The starting design was a nanobody (VHH) modelled against a TerB family tellurite resistance protein from Flavobacteriales.

Target sequence: MSIASYFESGETRQDKGHVKNLVLLAQADGHVSDEELVLIHRIGRHVGLTYSQIGEIIDDPHGYPVIPPVSKLERIEHMAHMADIIQADGVVDQKEMDLLGVFAIQIGFEDVADAHVEEILAMLKEDMDYEDIAEKLAKV

Starting nanobody, numbered sequentially along the chain: QVQLVESGGGLVQAEGSLRLSCLVSGDISNIIFMGWYRQAPGKQREFVARILSGNTKNYADSVRGRFTISKDNSKKTLYLQMGSLQPEDTAVYYCRLPAKGDYWGQGTQVTVSS

Predicted structure:
Amino acid sequence: MSIASYFESGETRQDKGHVKNLVLLAQADGHVSDEELVLIHRIGRHVGLTYSQIGEIIDDPHGYPVIPPVSKLERIEHMAHMADIIQADGVVDQKEMDLLGVFAIQIGFEDVADAHVEEILAMLKEDMDYEDIAEKLAKV
Amino acid sequence: QVQLVESGGGLVQAEGSLRLSCLVSGDISNIIFMGWYRQAPGKQREFVARILSGNTKNYADSVRGRFTISKDNSKKTLYLQMGSLQPEDTAVYYCRLPAKGDYWGQGTQVTVSS
Repeated sequence: MSIASYFESGETRQDKGHVKNLVLLAQADGHVSDEELVLIHRIGRHVGLTYSQIGEIIDDPHGYPVIPPVSKLERIEHMAHMADIIQADGVVDQKEMDLLGVFAIQIGFEDVADAHVEEILAMLKEDMDYEDIAEKLAKV
Repeated sequence: QVQLVESGGGLVQAEGSLRLSCLVSGDISNIIFMGWYRQAPGKQREFVARILSGNTKNYADSVRGRFTISKDNSKKTLYLQMGSLQPEDTAVYYCRLPAKGDYWGQGTQVTVSS
């Protein structure tokens, strides 16, 4: 209970680093939209973080190191989350795309081309969910 | 459920000031942020200001430096201090609280006369 909250799991630390990257992407042009804030919370809740944990990261996205996901499936799913953030307000700009490329390397892709960004954006426009996107592209 | 009730609107002359209040009732766990929005006649509703759970504040460019958002957690109240008001600020102002649900107040009219 209270003692268990003292020790944070490796999965929780990985999730926090991922949500931190979502926050940095949303902030890339100096403004965060309502849509981006809601989507960050939806993704953070889906991966198992509490509203309080997500809120702390949004308020100060520093001190959350990235822990690269072990599997290709997880890496692609994280790319899908990040791509959805940058398209959330209907406009994808080059600053967000450049930062997305940096994060692709950070989470374990050897080359940005291996992260399937354009394919992911197309699948998101077709309303494919994140798991289906990841499963489809991990087979490639 | 959550209810939001705005108050403090009214008629004010240009360069004047108003303070809007938004009383929050119900279960306020799982808050994403609290914010103020406005809708002028014939226009879409637009963002004015928001305050995040850790007190980070964001403002629309049109109000930055003139408006201040704040909250009082003990009173469950969100505030918007509006200064240097101009006729362009005339609108219905809405309080919003996105959480598990997306809650809006009924709105309060602000009219700025020249």

The nanobody sat on a mostly helical surface. Its framework residue Y37 hydrogen-bonded to target D34, while R50 (CDR2) and R96 (CDR3) formed salt bridges with the same aspartate. In CDR1, N30 lay against target Y51, and I32 and F33 together covered target D34, L37, V38 and H41. The backbone of binder G54 hydrogen-bonded to target D59. All structures and binding effects described here were computed, not measured. Each design was built on and compared with the best one so far, termed the parent.

The substitution K100->E reversed the charge of a CDR3 residue that only grazed target Y51. Following this change, predicted binding was enhanced, and the design became the parent. E100 still made little contact with Y51, but binder T56 gained a hydrogen bond to target D59. Removing a positive charge may have suited a site containing target R42 and R45, although the direct contacts did not explain the gain.

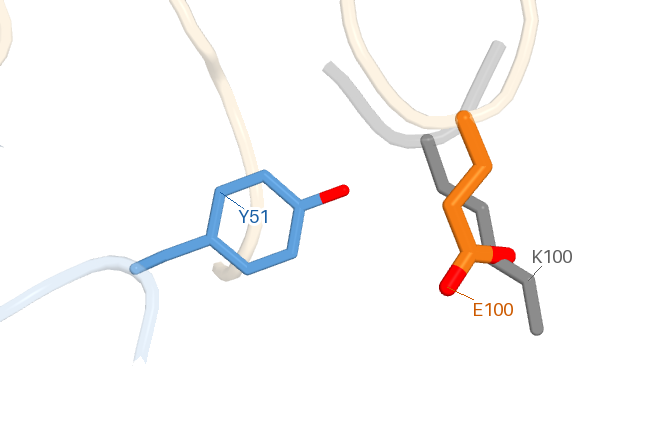
K100->E is shown beside target Y51, with the old side chain in gray, the new one in orange and the target in blue. These views use one predicted model apiece and draw its polar contacts as dashes; the description keeps to bonds found in a majority of the models.

P98->R replaced a CDR3 proline that lightly touched target V38. It made modelled binding stronger and was retained. R98 packed against V38, and binder S53 gained a hydrogen bond to target H41. The arginine's long aliphatic stem probably covered the valine well enough to outweigh the like charge of nearby target R42.

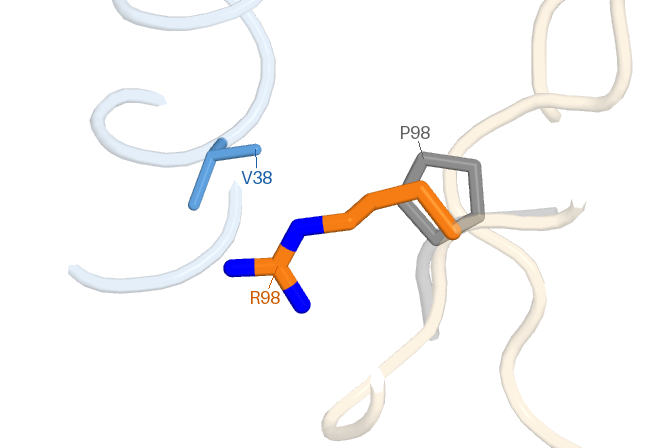
P98->R is shown with target V38.

I32->F enlarged the CDR1 side chain resting on target L37, V38 and H41. As far as predicted binding went, it was about neutral, and the parent was kept. F32 held on to V38 and H41 but exchanged L37 for Y51, while binder E100 formed a salt bridge with target R42. The gains and the loss may have roughly cancelled.

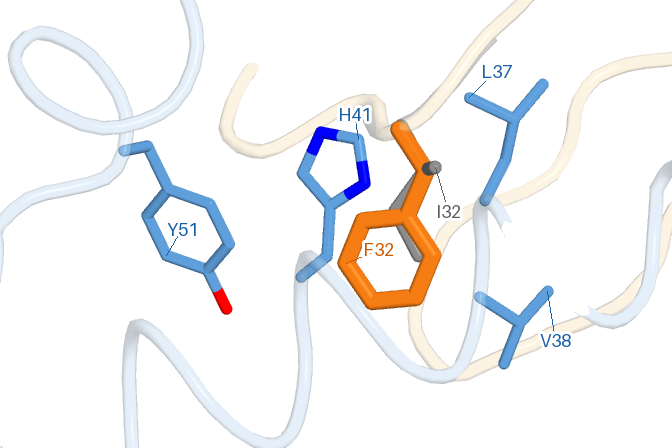
I32->F is shown with target L37, V38, H41 and Y51.

S53->N/R96->Q/R98->F altered the residues that hydrogen-bonded to target H41, paired with D34 and covered V38, respectively. In this variant, computed recognition of the target was far poorer, and the design was discarded. No reliable binding pose emerged. Neutral glutamine could not have preserved the salt bridge to D34, a plausible cause, but the three effects could not be separated.

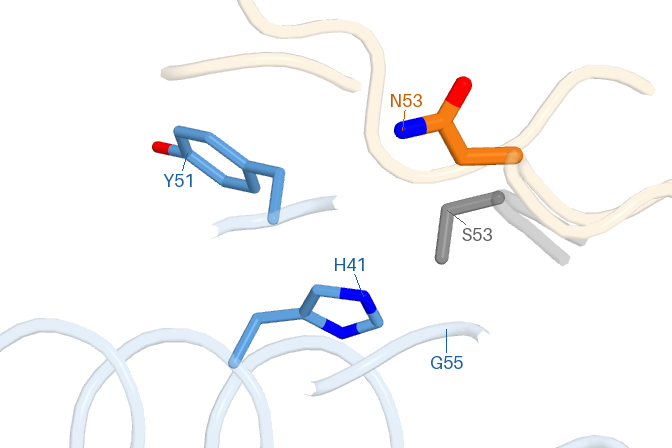
S53->N is shown with target H41, Y51 and G55.

F33->S/R96->L/R98->G changed the aromatic ring lying on target D34 and L37, along with the arginines contacting D34 and V38. Predicted affinity declined steeply from that of the parent, which was kept. The complex could not be modelled with confidence. Losing two large packing side chains and a charge partner together probably left too little interface.

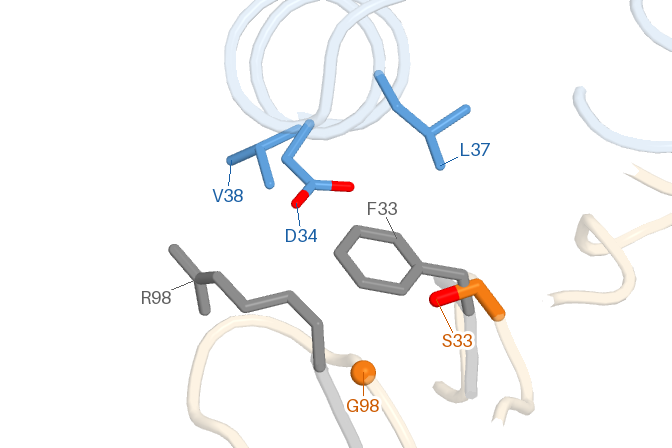
F33->S and R98->G are shown with target D34, L37 and V38.

N30->D placed a negative charge on the CDR1 residue lying against target Y51. Introducing it left the expected affinity essentially unchanged, and it was not adopted. D30 packed on Y51 as the similarly shaped asparagine had, suggesting that this contact was largely indifferent to the added charge.

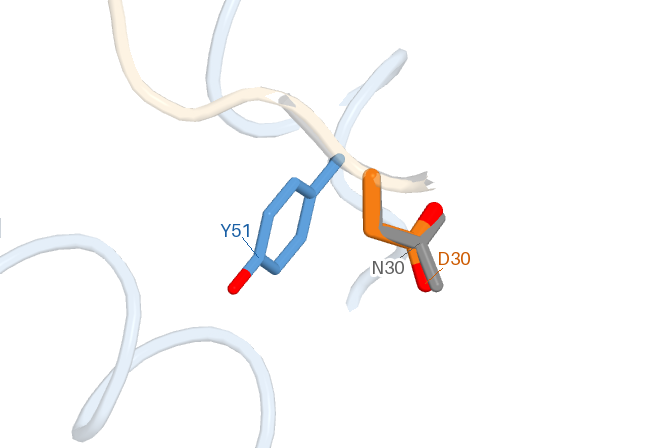
N30->D is shown with target Y51.

G54->L/A99->Q changed a CDR2 glycine that by then only brushed target G55 and D59, and a CDR3 alanine with no persistent target contact. Following these substitutions, predicted binding was enhanced, and both passed into the new parent. L54 packed against target E56 and D59, Q99 made no lasting contact, and the hydrogen bond from binder S53 to target H41 was lost. Added packing by the leucine was the likelier source of the gain, although neither substitution was tested alone.

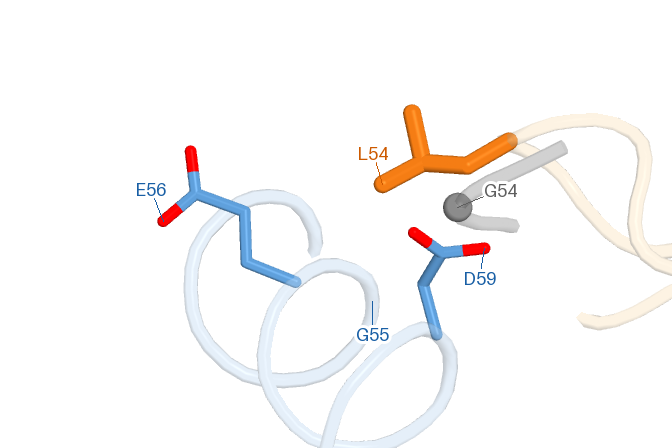
G54->L is shown with target G55, E56 and D59.

L54->H/E100->D replaced that leucine on target E56 and D59 and shortened the glutamate, which in this parent hydrogen-bonded to target Y51. The pair made modelled binding much weaker and was dropped. D100 kept the hydrogen bond, whereas H54 retained only a glancing contact with D59. Reduced packing may have contributed, but an effect of the shorter acid could not be excluded.

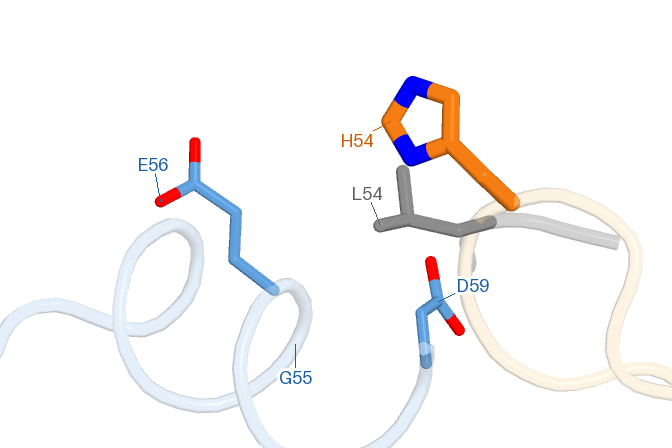
L54->H is shown with target G55, E56 and D59.

R98->E reversed the charge of the residue lying on target V38 near R42. For predicted binding, it was strongly detrimental, so the arginine stayed. E98 still packed on V38, and the like-charge pairing was gone, yet no salt bridge with R42 appeared. The contacts did not account for the loss. An acid here may have been unfavorable beside binder E100 or on a target surface that also carried D34.

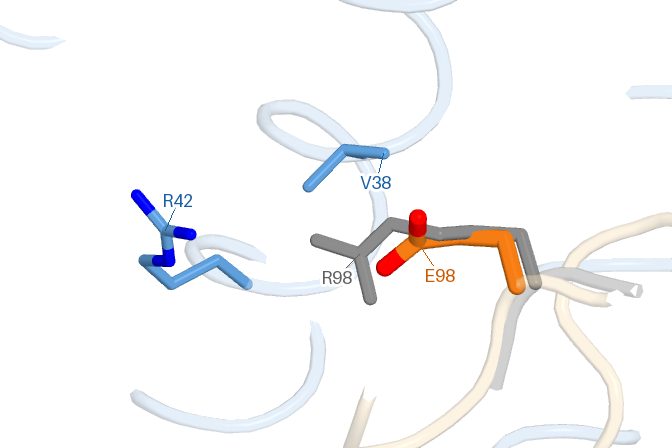
R98->E is shown with target V38 and R42.

I32->L exchanged the isoleucine on target L37, V38 and H41 for its isomer. In this variant, computed recognition was poorer, and the parent was kept. Like phenylalanine, leucine contacted V38, H41 and Y51 but not L37. The branching of isoleucine may have fitted L37 best, with the larger aromatic ring able to compensate for losing that contact where leucine could not.

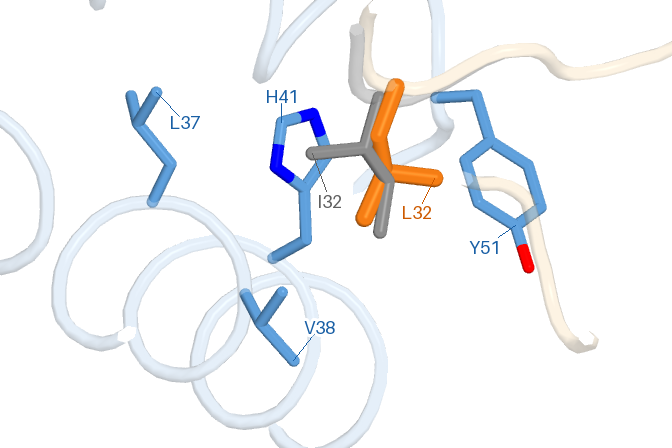
I32->L is shown with target L37, V38, H41 and Y51.

R50->L/L54->W changed two CDR2 residues. R50 had paired with target D34, hydrogen-bonded to the V32 backbone and packed on L37, while L54 had rested on E56 and D59. Predicted affinity fell far below that of the parent, and neither substitution was kept. No dependable pose was obtained. Leucine could supply neither of the arginine's polar interactions, though the bulky tryptophan may also have interfered.

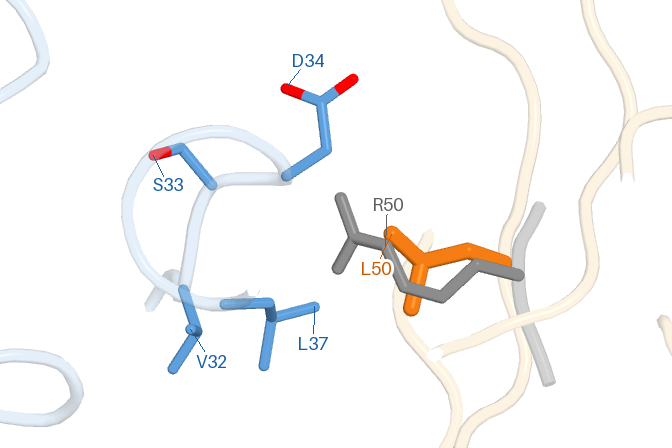
R50->L is shown with target V32, S33, D34 and L37.

S53->D replaced a CDR2 serine that in this parent only skimmed target G55. Introducing it left the expected affinity about the same, and it was not carried forward. D53 had no persistent target contact, so a marginal interaction had apparently been given up at little cost.

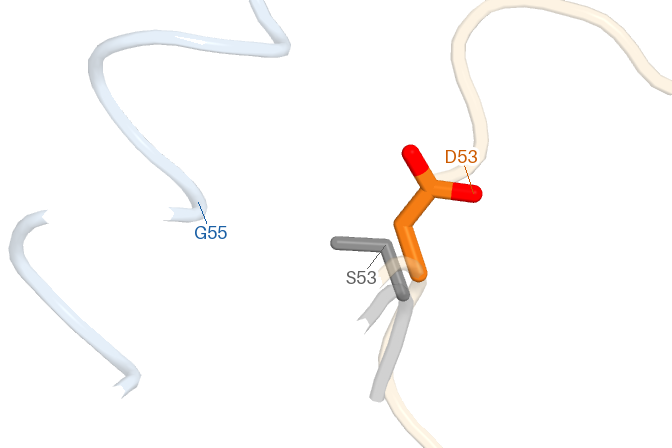
S53->D is shown with target G55.

L54->H was then made alone, again replacing the leucine on target E56 and D59. Following this substitution, predicted binding was reduced, and leucine was retained. H54 packed on target S52, E56 and D59, so lost contact was not the explanation. The flat, polar ring perhaps suited this helix surface less well than an aliphatic side chain. The decline was smaller than with L54->H/E100->D, implying that the aspartate had added to that loss.

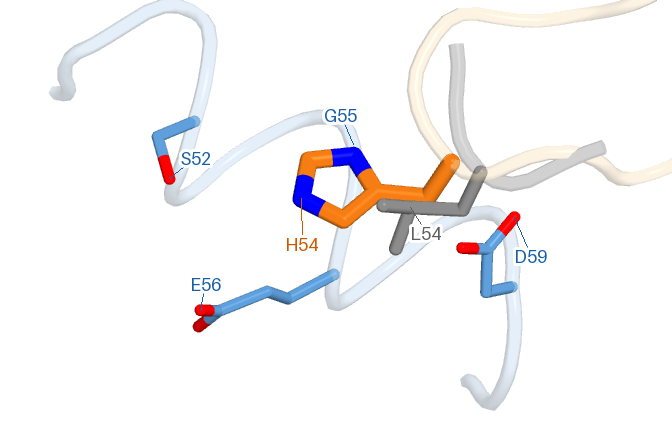
L54->H is shown with target S52, G55, E56 and D59.

I31->F/S53->L/N55->G changed one CDR1 and two CDR2 residues. I31 and N55 had no lasting target contacts, and S53 only grazed target G55. The combination made modelled binding stronger and became the parent. L53 packed against target Y51, and F31 lightly touched H41 and Y51. Binder G55 made no steady contact, and L54 no longer packed on target D59. Greater hydrophobic coverage of Y51 was a plausible reason, though no single substitution could be credited.

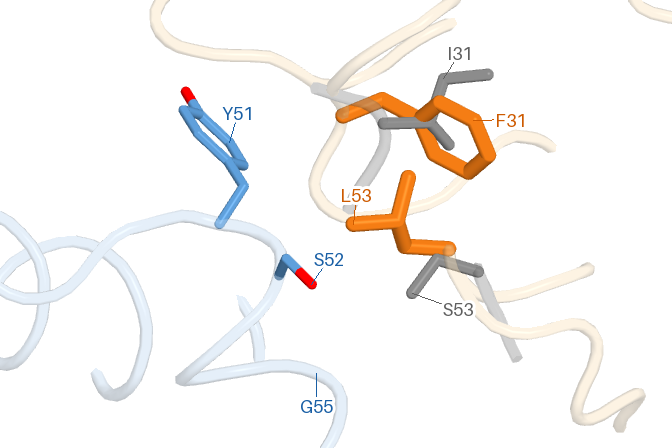
S53->L and I31->F are shown with target Y51, S52 and G55.

F33->I/R98->K altered the ring on target D34 and L37 and the arginine on V38. For predicted binding, the pair was strongly detrimental and was discarded. The binder could not be placed with confidence. Because hydrophobicity and charge were conserved, side-chain size or shape probably mattered at one or both positions.

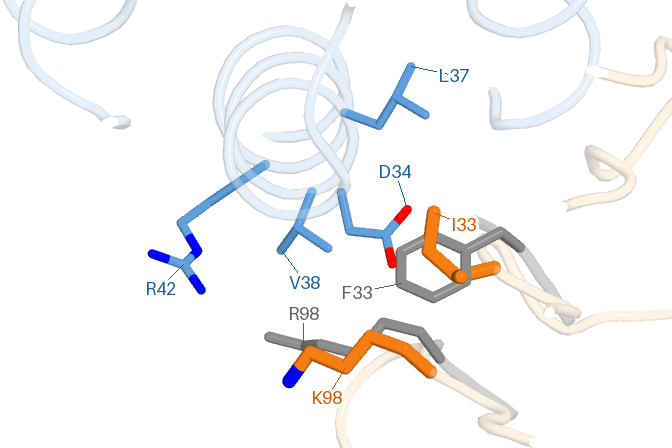
F33->I and R98->K are shown with target D34, L37, V38 and R42.

The best design overall carried I31->F/S53->L/G54->L/N55->G/P98->R/A99->Q/K100->E. It had a confidently modelled interface and was predicted to bind far better than the starting nanobody.

Final sequence: QVQLVESGGGLVQAEGSLRLSCLVSGDISNFIFMGWYRQAPGKQREFVARILLLGTKNYADSVRGRFTISKDNSKKTLYLQMGSLQPEDTAVYYCRLRQEGDYWGQGTQVTVSS

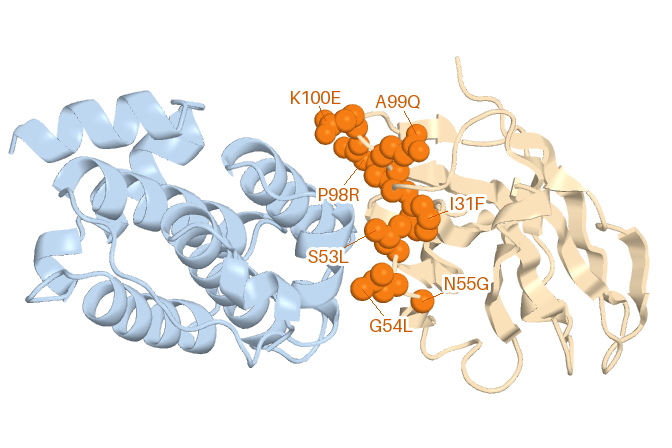
The final complex is shown with the target in pale blue, the binder in pale orange and the side chains that differ from the start as orange spheres.

Overall, the predictions favored a binder that surrounded target D34 with the hydroxyl of Y37 and the positive charges of R50 and R96, and covered target L37, V38 and H41 with hydrophobic side chains, chiefly I32 and F33. Every design replacing F33, R50 or R96 lost its pose, although each also carried other substitutions. Arginine was preferred at binder position 98, over target V38, despite neighboring R42, and glutamate at position 100. In CDR2, the favored arrangement placed L52 on target L37, L53 on Y51 and L54 on G55 and E56, with T56 hydrogen-bonding to D59. Aspartate at binder position 30 or 53 and phenylalanine at 32 were tolerated without benefit. The predictions argued against glutamate at 98, leucine at 32, histidine at 54 and probably aspartate at 100.